Designing a nanobody against a Staphylococcus delphini antiporter regulatory subunit

The starting design is a 124-residue nanobody modelled against a cation:proton antiporter regulatory subunit from Staphylococcus delphini, possibly just one domain of it. Every structure and outcome described here is computed, and none is measured.

Target: MRKQMLVDWIKVGQLSPLKDMNIEQAEHRVPNGVNIVGISRGSDIIPKPDSSERIHEGDILLVIGYNDAVSEFEAVCRPQG

Starting nanobody: QVQLQESGGGLVQAGGSLRLSCAASGRTDNLYVMGWFRQAPGKEREFVAAVTLQRGSAYYADSVKGRFTISRDNAKNTVFLQMNSLKPEDTAVYYCAGMVITLEGGEYNVYMYWGKGTQVTVSS

Structure prediction before any mutation:
């Protein structure tokens, strides 16, 4: 199984436990971690958000990590109301 | 260190279509995302669309969903914006953007690169 670094868009669902976490907390939510390298919010892209930036419902996170970690992170984000 | 070259802008009637292109050159090793922003006179620059170059995953602003399509070519350093069902409110300078992500000392750094822009004018 080949491990690759991936960058992908991941939407924060209404029921995601990531709501109101800061970037650092969210990045460590899954084993091996991911890095959040951007946030799309409204009409803006926020590149390299500060570690204290809080995640909002409806944010689209630009995430980099190994394929397994990114997939697990997506599952954490997915819950919708 | 990354140069972005747009083409394909112009004048088109409402309801028409236009296809923009953007080619990236230079140090593209860590270029992961390419996309488009636009700025109309007197307004702030706004996001339009972006695509991840490895997976081809696309994301769109609500105002253009269903009308615009972003894609990439086989070289993966060129992206296209197909703009259909154009409206006068789509009139703007369209800027290509590229996102370079590097790992330095265990920390990711994000660099944004911009093209010079191409004018799109949609007449009623």
């Amino acid at each position: 199984m080949r491990k690759q670094m991936l960058v992908d868009w991941i939407k924060v669902g209404q029921l995601s436990p990531l709501k109101d976490m800061n970037i650092e907390q969210a990045e460590h939510r899954v084993p091996n971690g991911v890095n959040i390298v951007g946030i799309s919010r409204g009409s803006d892209i926020i590149p390299k958000p500060d570690s204290s930036e809080r995640i909002h419902e409806g944010d689209i996170l630009l995430v980099i990590g190994y394929n397994d970690a990114v997939s697990e992170f997506e599952a954490v984000c997915r819950p919708q109301g | 260190q990354v140069q972005l070259q747009e083409s394909g802008g112009g004048l088109v009637q409402a309801g028409g279509s236009l296809r923009l292109s953007c080619a990236a050159s230079g140090r593209t090793d860590n270029l992961y995302v390419m996309g488009w922003f636009r700025q109309a006179p007197g307004k702030e620059r706004e996001f339009v669309a972006a695509v991840t170059l490895q997976r081809g995953s696309a994301y769109y602003a609500d105002s253009v969903k269903g009308r615009f399509t972003i894609s990439r070519d086989n070289a993966k350093n060129t992206v296209f914006l197909q703009m259909n069902s154009l409206k006068p409110e789509d009139t703007a300078v369209y800027y290509c953007a590229g996102m370079v992500i590097t790992l330095e000392g265990g920390e990711y750094n994000v660099y944004m690169y911009w093209g010079k822009g191409t004018q799109v004018t949609v007449s009623s």

Residues are numbered sequentially along each chain, not by an antibody scheme. The nanobody's CDR2 lies along the target strand from M5 to W9, while CDR1 touches target V7, W9 and L62. CDR3 covers a largely hydrophobic patch that includes target V37, L62 and I64, and reaches P47 and K48. Framework residues F37 and F47 rest on target I45, and F47 forms a backbone-to-backbone hydrogen bond with target S43. All changes are to the nanobody.

1. Q: What happens with A58T in CDR2 and V110L in CDR3? A: The variant ranks worse than the starting design and has no reliable predicted pose. Before the changes, A58 only grazes target W9, while V110 rests against target V37 and K48. Both replacements are larger, so crowding is possible, but their effects cannot be separated here.

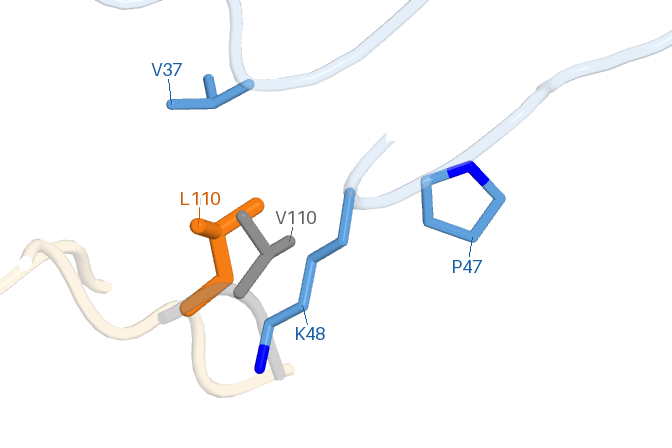
V110L beside target V37, P47 and K48, with the old side chain in gray, the new one in orange and target residues in blue. Each close-up shows one of several predicted models, with close polar atoms joined by dashes; the description keeps to bonds found in a majority of the models.

2. Q: How do Y111E and M112L, both in CDR3, fare? A: They rank about the same, and the starting design stays. Y111 has no lasting contact with the target, and glutamate only brushes target K48, without forming a salt bridge. Leucine lies against target P47 as methionine does, suggesting that either nonpolar side chain can serve.

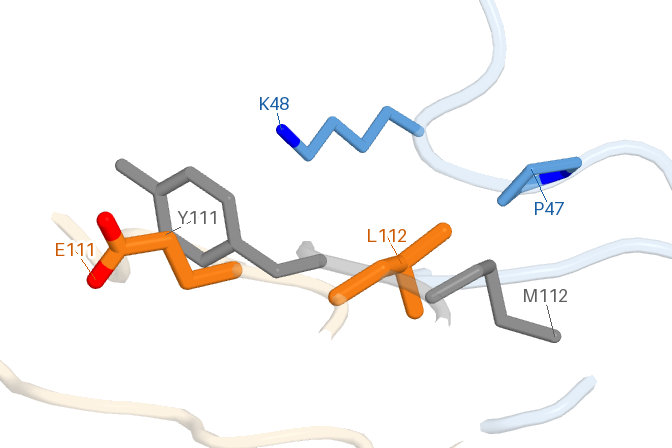
M112L and Y111E with target P47 and K48.

3. Q: What about T52N in CDR2 with Y108F in CDR3? A: This pair ranks far worse, and the variant cannot be placed with confidence. In the starting design, T52 nestles against target V7 and W9, and Y108 spans target M5, N35 and I64. Asparagine lacks threonine's methyl group and phenylalanine lacks tyrosine's hydroxyl; either loss could matter.

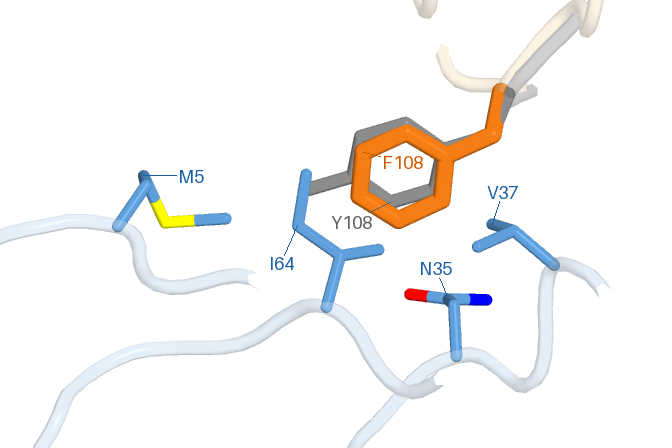
Y108F laid onto the earlier design's pose, with target M5, N35, V37 and I64.

4. Q: How does CDR2 take A50M and Y59F? A: The result ranks worse. Methionine keeps alanine's contact with target W9 and also reaches target I45. Phenylalanine still touches target S40 and I60, but loses tyrosine's hydrogen bond to S40 and its contact with W9. Nanobody S57 loses its backbone hydrogen bond to W9 too, and these losses probably outweigh the added packing.

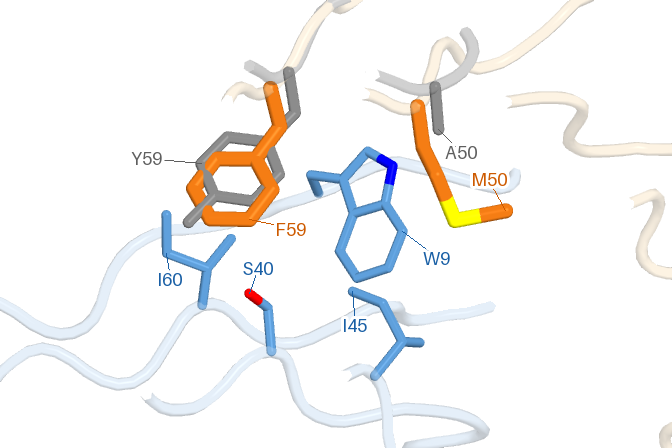
Y59F and A50M among target W9, S40, I45 and I60.

5. Q: What follows from T52Y in CDR2 and M112I in CDR3? A: The variant ranks worse, with no dependable pose. A tyrosine ring may be too large where threonine meets target V7 and W9. Isoleucine, which branches close to the backbone, could also fit less well than methionine against target P47.

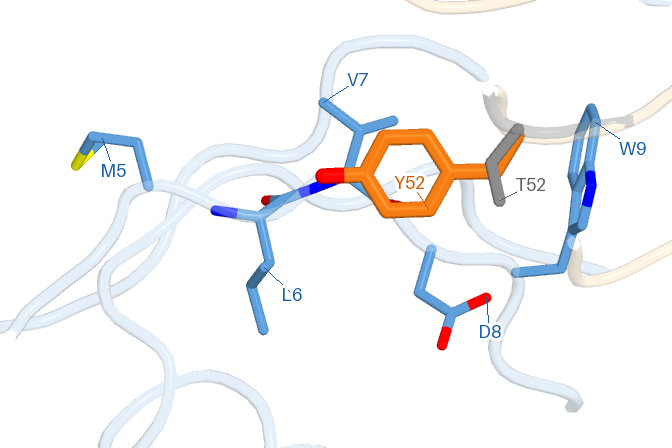
T52Y laid onto the earlier design's pose, beside the target strand from M5 to W9.

6. Q: What do V33P in CDR1 and N109P in CDR3 do? A: Together they rank far worse, and the binding pose is uncertain. Originally, V33 touches target W9 and L62, and N109 hydrogen-bonds to target K48. Proline restricts the backbone and has no polar side chain, so it could distort either loop or remove that bond.

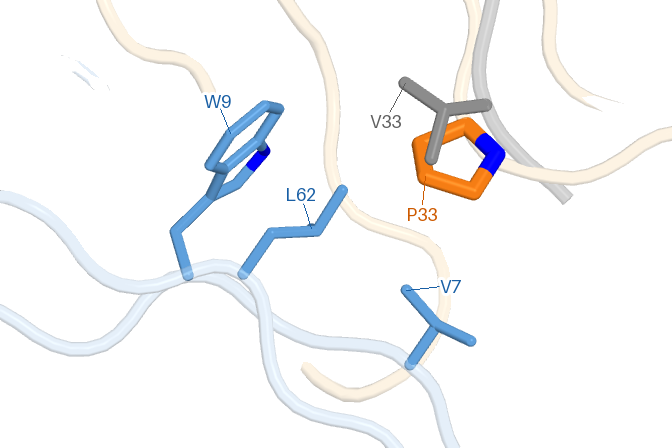
V33P laid onto the earlier design's pose, with target V7, W9 and L62.

7. Q: How does S57R in CDR2 fare alone? A: It ranks far worse than the starting design, with no trustworthy pose. Serine hydrogen-bonds to target D8 and, through its backbone, to target W9. Arginine could in principle pair with the acidic D8, and the contacts leave this outcome unexplained.

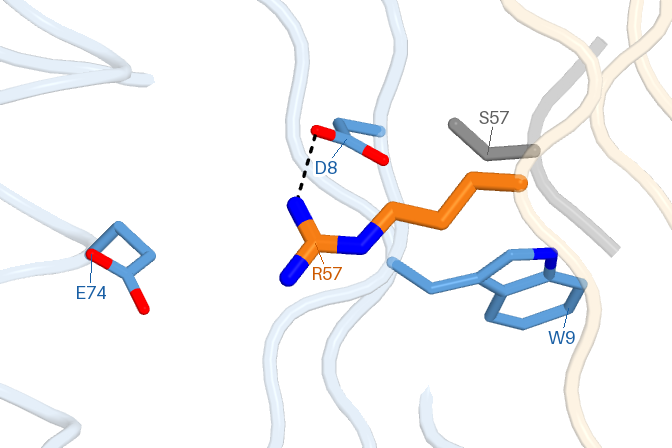
S57R with target D8, W9 and E74.

8. Q: What comes of R55L and A58G, both in CDR2? A: The variant ranks better and becomes the best design so far, so both changes carry forward. Leucine keeps arginine's packing against target L6 and D8 but gives up the salt bridge to D8. Glycine, like alanine, only skims target W9. The contacts show no obvious gain. A more nonpolar side chain at 55 or a freer backbone at 58 might help, but neither is tested alone.

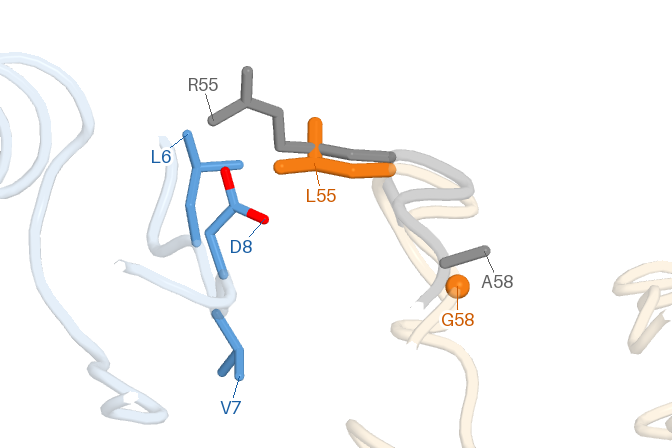
R55L and A58G near target L6, V7 and D8.

9. Q: What does S57R do alongside L55 and G58? A: It ranks worse than the best design so far. Arginine lies against target D8, replaces serine's hydrogen bond with a salt bridge, and keeps the backbone bond to target W9. An exposed salt bridge may only just repay the cost of shedding water and ordering a long side chain, though that alone does not explain a decline.

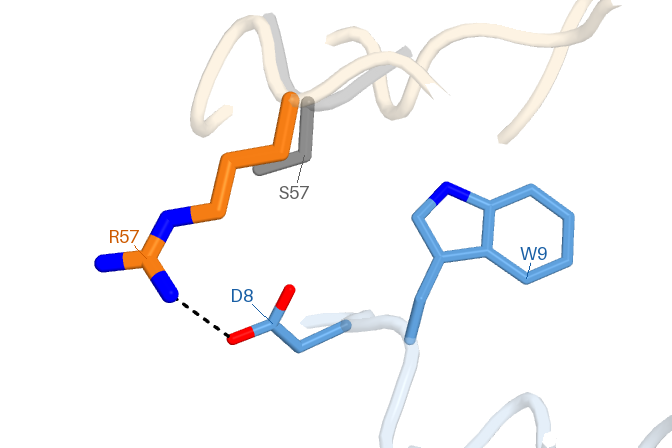
S57R beside target D8 and W9.

10. Q: How do Y59F in CDR2 and M99F in CDR3 combine? A: They rank far worse. F59 keeps tyrosine's packing on target W9, S40 and I60 but cannot hydrogen-bond to S40. F99 retains methionine's contact with target L62 and adds I45, while nanobody Y108 gains a backbone hydrogen bond to target K48. As in variant 4, the missing S40 bond is a suspect, although neither variant isolates it.

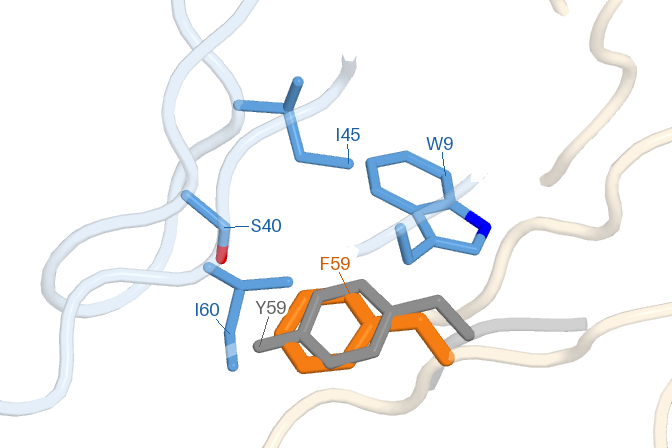
Y59F with target W9, S40, I45 and I60.

11. Q: What is the effect of V110L by itself? A: This CDR3 change ranks worse. Leucine touches target V37 and K48 just as valine does, but nanobody M112 leaves target P47, and nanobody F47 loses its backbone bond to target S43. The larger side chain seems to disturb the fit nearby, which may also contribute in variant 1.

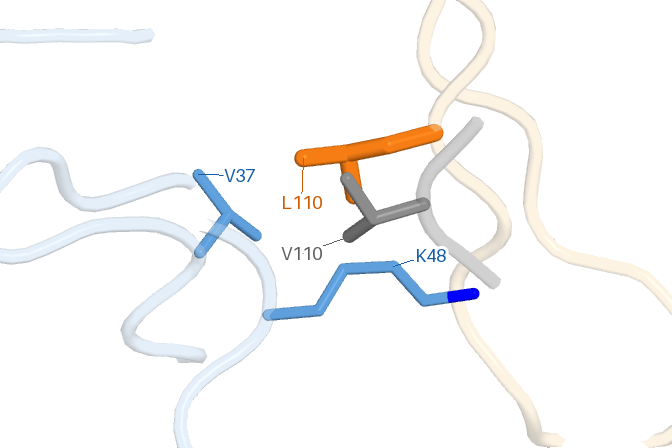
V110L against target V37 and K48.

12. Q: And M99F on its own? A: The variant ranks worse. The ring meets target I45 in place of methionine's partner L62, and the backbone bond between nanobody F47 and target S43 disappears. A flexible chain probably fits here more easily than a rigid ring. The drop is smaller than in variant 10, suggesting that Y59F adds a cost there.

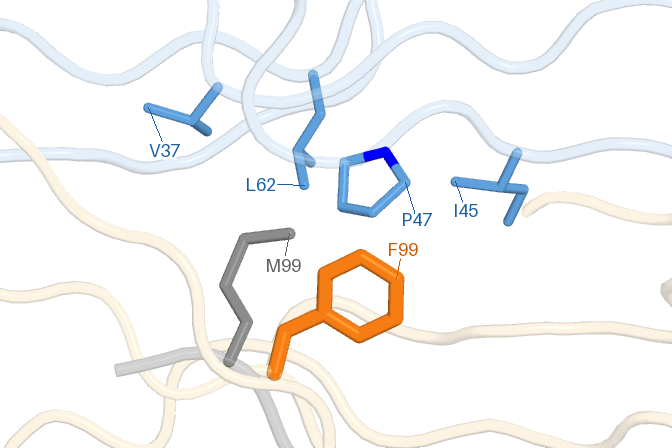
M99F among target V37, I45, P47 and L62.

13. Q: What happens with Y59H in CDR2? A: It ranks far better and joins L55 and G58 in the best design so far. Histidine keeps tyrosine's packing on target W9, S40 and I60, along with the hydrogen bond to S40. Nanobody F37 also regains the contact with target I45 seen in the starting design. The smaller polar ring may let the framework settle closer while still satisfying S40.

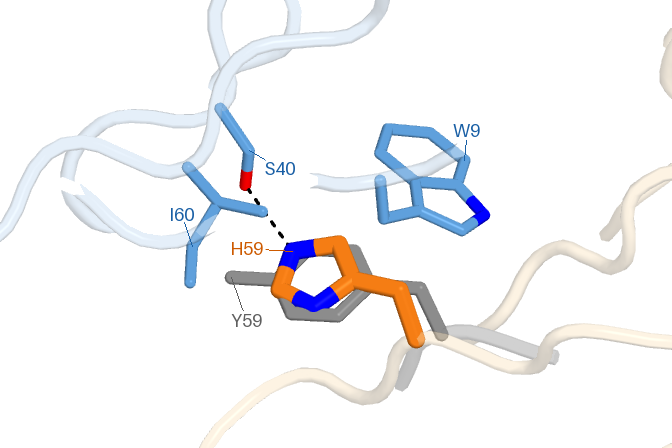
Y59H with target W9, S40 and I60.

14. Q: How does H59Y in CDR2 fare with Y108M in CDR3? A: The pair ranks far worse than the best design so far. Y59 has the same partners as histidine, but nanobody F37 leaves target I45 and nanobody F47 loses its bond to target S43. Methionine at 108 keeps target N35 and I64 and adds V37, but gives up M5 and the backbone hydrogen bond that Y108 now makes to target K48. Undoing Y59H could explain much of the drop, so the share of Y108M is unclear.

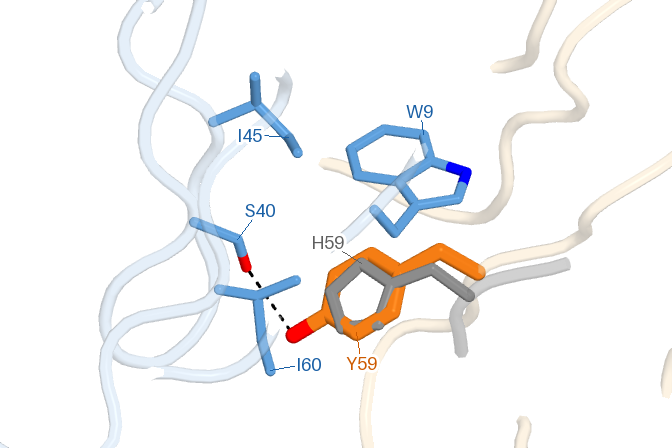
H59Y with target W9, S40, I45 and I60.

15. Q: What does I101K do in CDR3? A: It ranks far worse, and no convincing pose emerges. In the best design so far, isoleucine sits against target V37 and I64. Lysine would bring a charge onto these nonpolar side chains, which is probably costly.

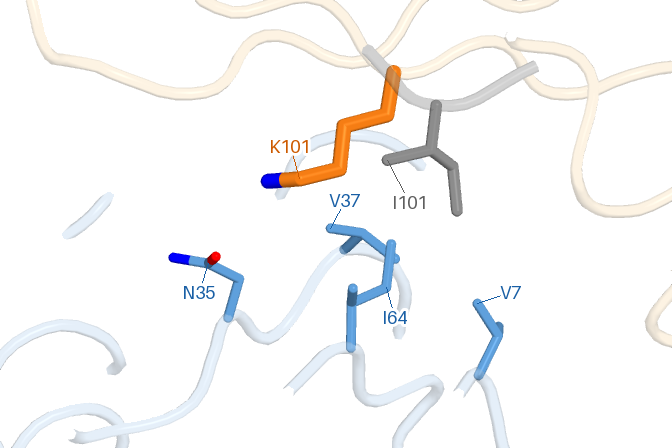
I101K with target V7, N35, V37 and I64.

16. Q: What about S57R in CDR2 together with I101Q in CDR3? A: This variant ranks far worse. Arginine again exchanges serine's hydrogen bond to target D8 for packing and a salt bridge, keeping the backbone bond to target W9. Glutamine holds on to target I64 but loses V37, and nanobody Y108 comes away from I64. As with lysine, a polar group seems ill suited to this hydrophobic patch.

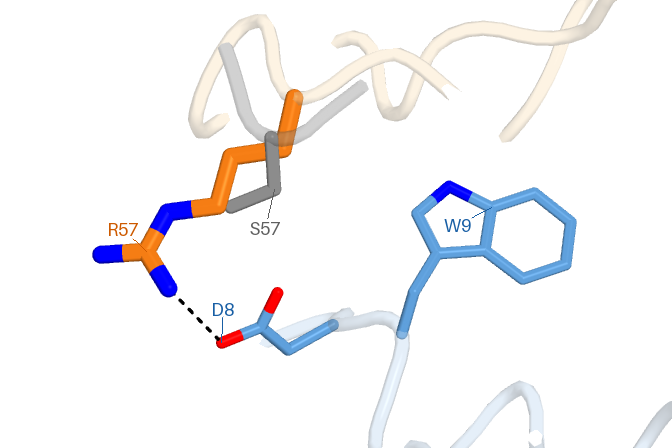
S57R next to target D8 and W9.

17. Q: How does S57R alone fare with H59 in place? A: It ranks about the same, so the best design so far keeps S57. A salt bridge to target D8 replaces serine's hydrogen bond, and the backbone bond to target W9 remains. This points to I101Q as the main cause of the drop in variant 16. The effect of arginine varies with the surrounding design, but it never ranks better than serine.

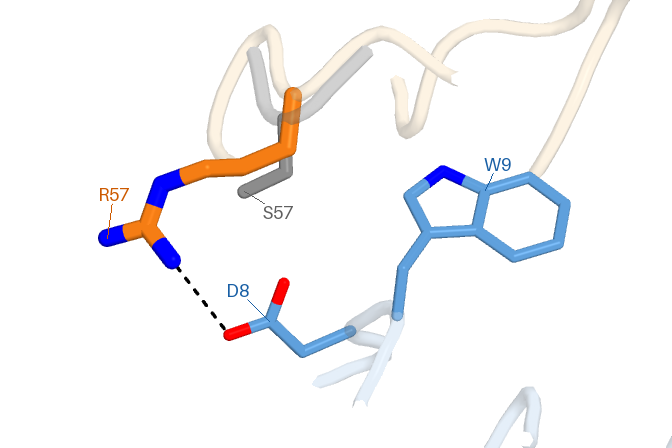
S57R alongside target D8 and W9.

The overall best is variant 13, carrying R55L, A58G and Y59H. It ranks far better than the starting design, and its interface is predicted with confidence.

Final nanobody: QVQLQESGGGLVQAGGSLRLSCAASGRTDNLYVMGWFRQAPGKEREFVAAVTLQLGSGHYADSVKGRFTISRDNAKNTVFLQMNSLKPEDTAVYYCAGMVITLEGGEYNVYMYWGKGTQVTVSS

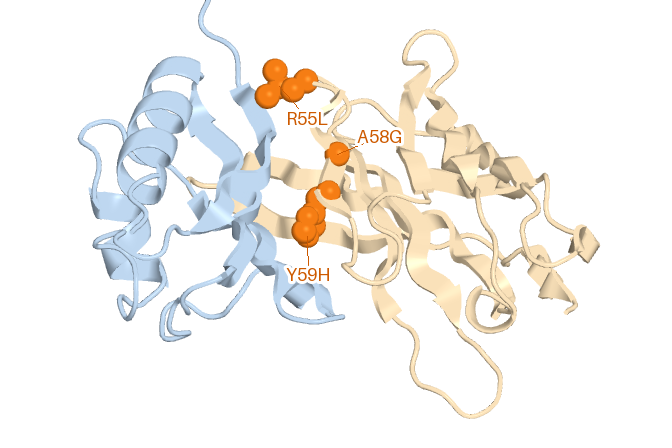
The whole final complex, with the target in pale blue, the nanobody in pale orange and the side chains that differ from the start as orange spheres.

On this target, the predictions favor a nanobody whose CDR2 follows the M5 to W9 strand, with T52 against target V7 and W9 and with S57 hydrogen-bonded to D8 and W9. Leucine at 55 and glycine at 58 are favored as a pair. Position 59 does best with a compact polar ring, histidine, that packs against target W9 and I60 and hydrogen-bonds to S40.

In CDR3, the predictions favor nonpolar side chains of the right size: flexible M99 on target L62, I101 on V37 and I64, and small V110 on V37 and K48. Y108 covers target M5, N35 and I64, and methionine or apparently leucine at 112 meets P47. Designs that keep framework F37 and F47 on target I45, and the backbone bond to S43, tend to rank better.

The changes to avoid are lysine or glutamine at 101, phenylalanine at 99, leucine at 110 and probably phenylalanine at 59. Prolines at 33 and 109 and replacements for T52 rank worse too, though they are tested only in combinations. Arginine at 57 brings no predicted gain in binding, even when it forms a salt bridge with target D8.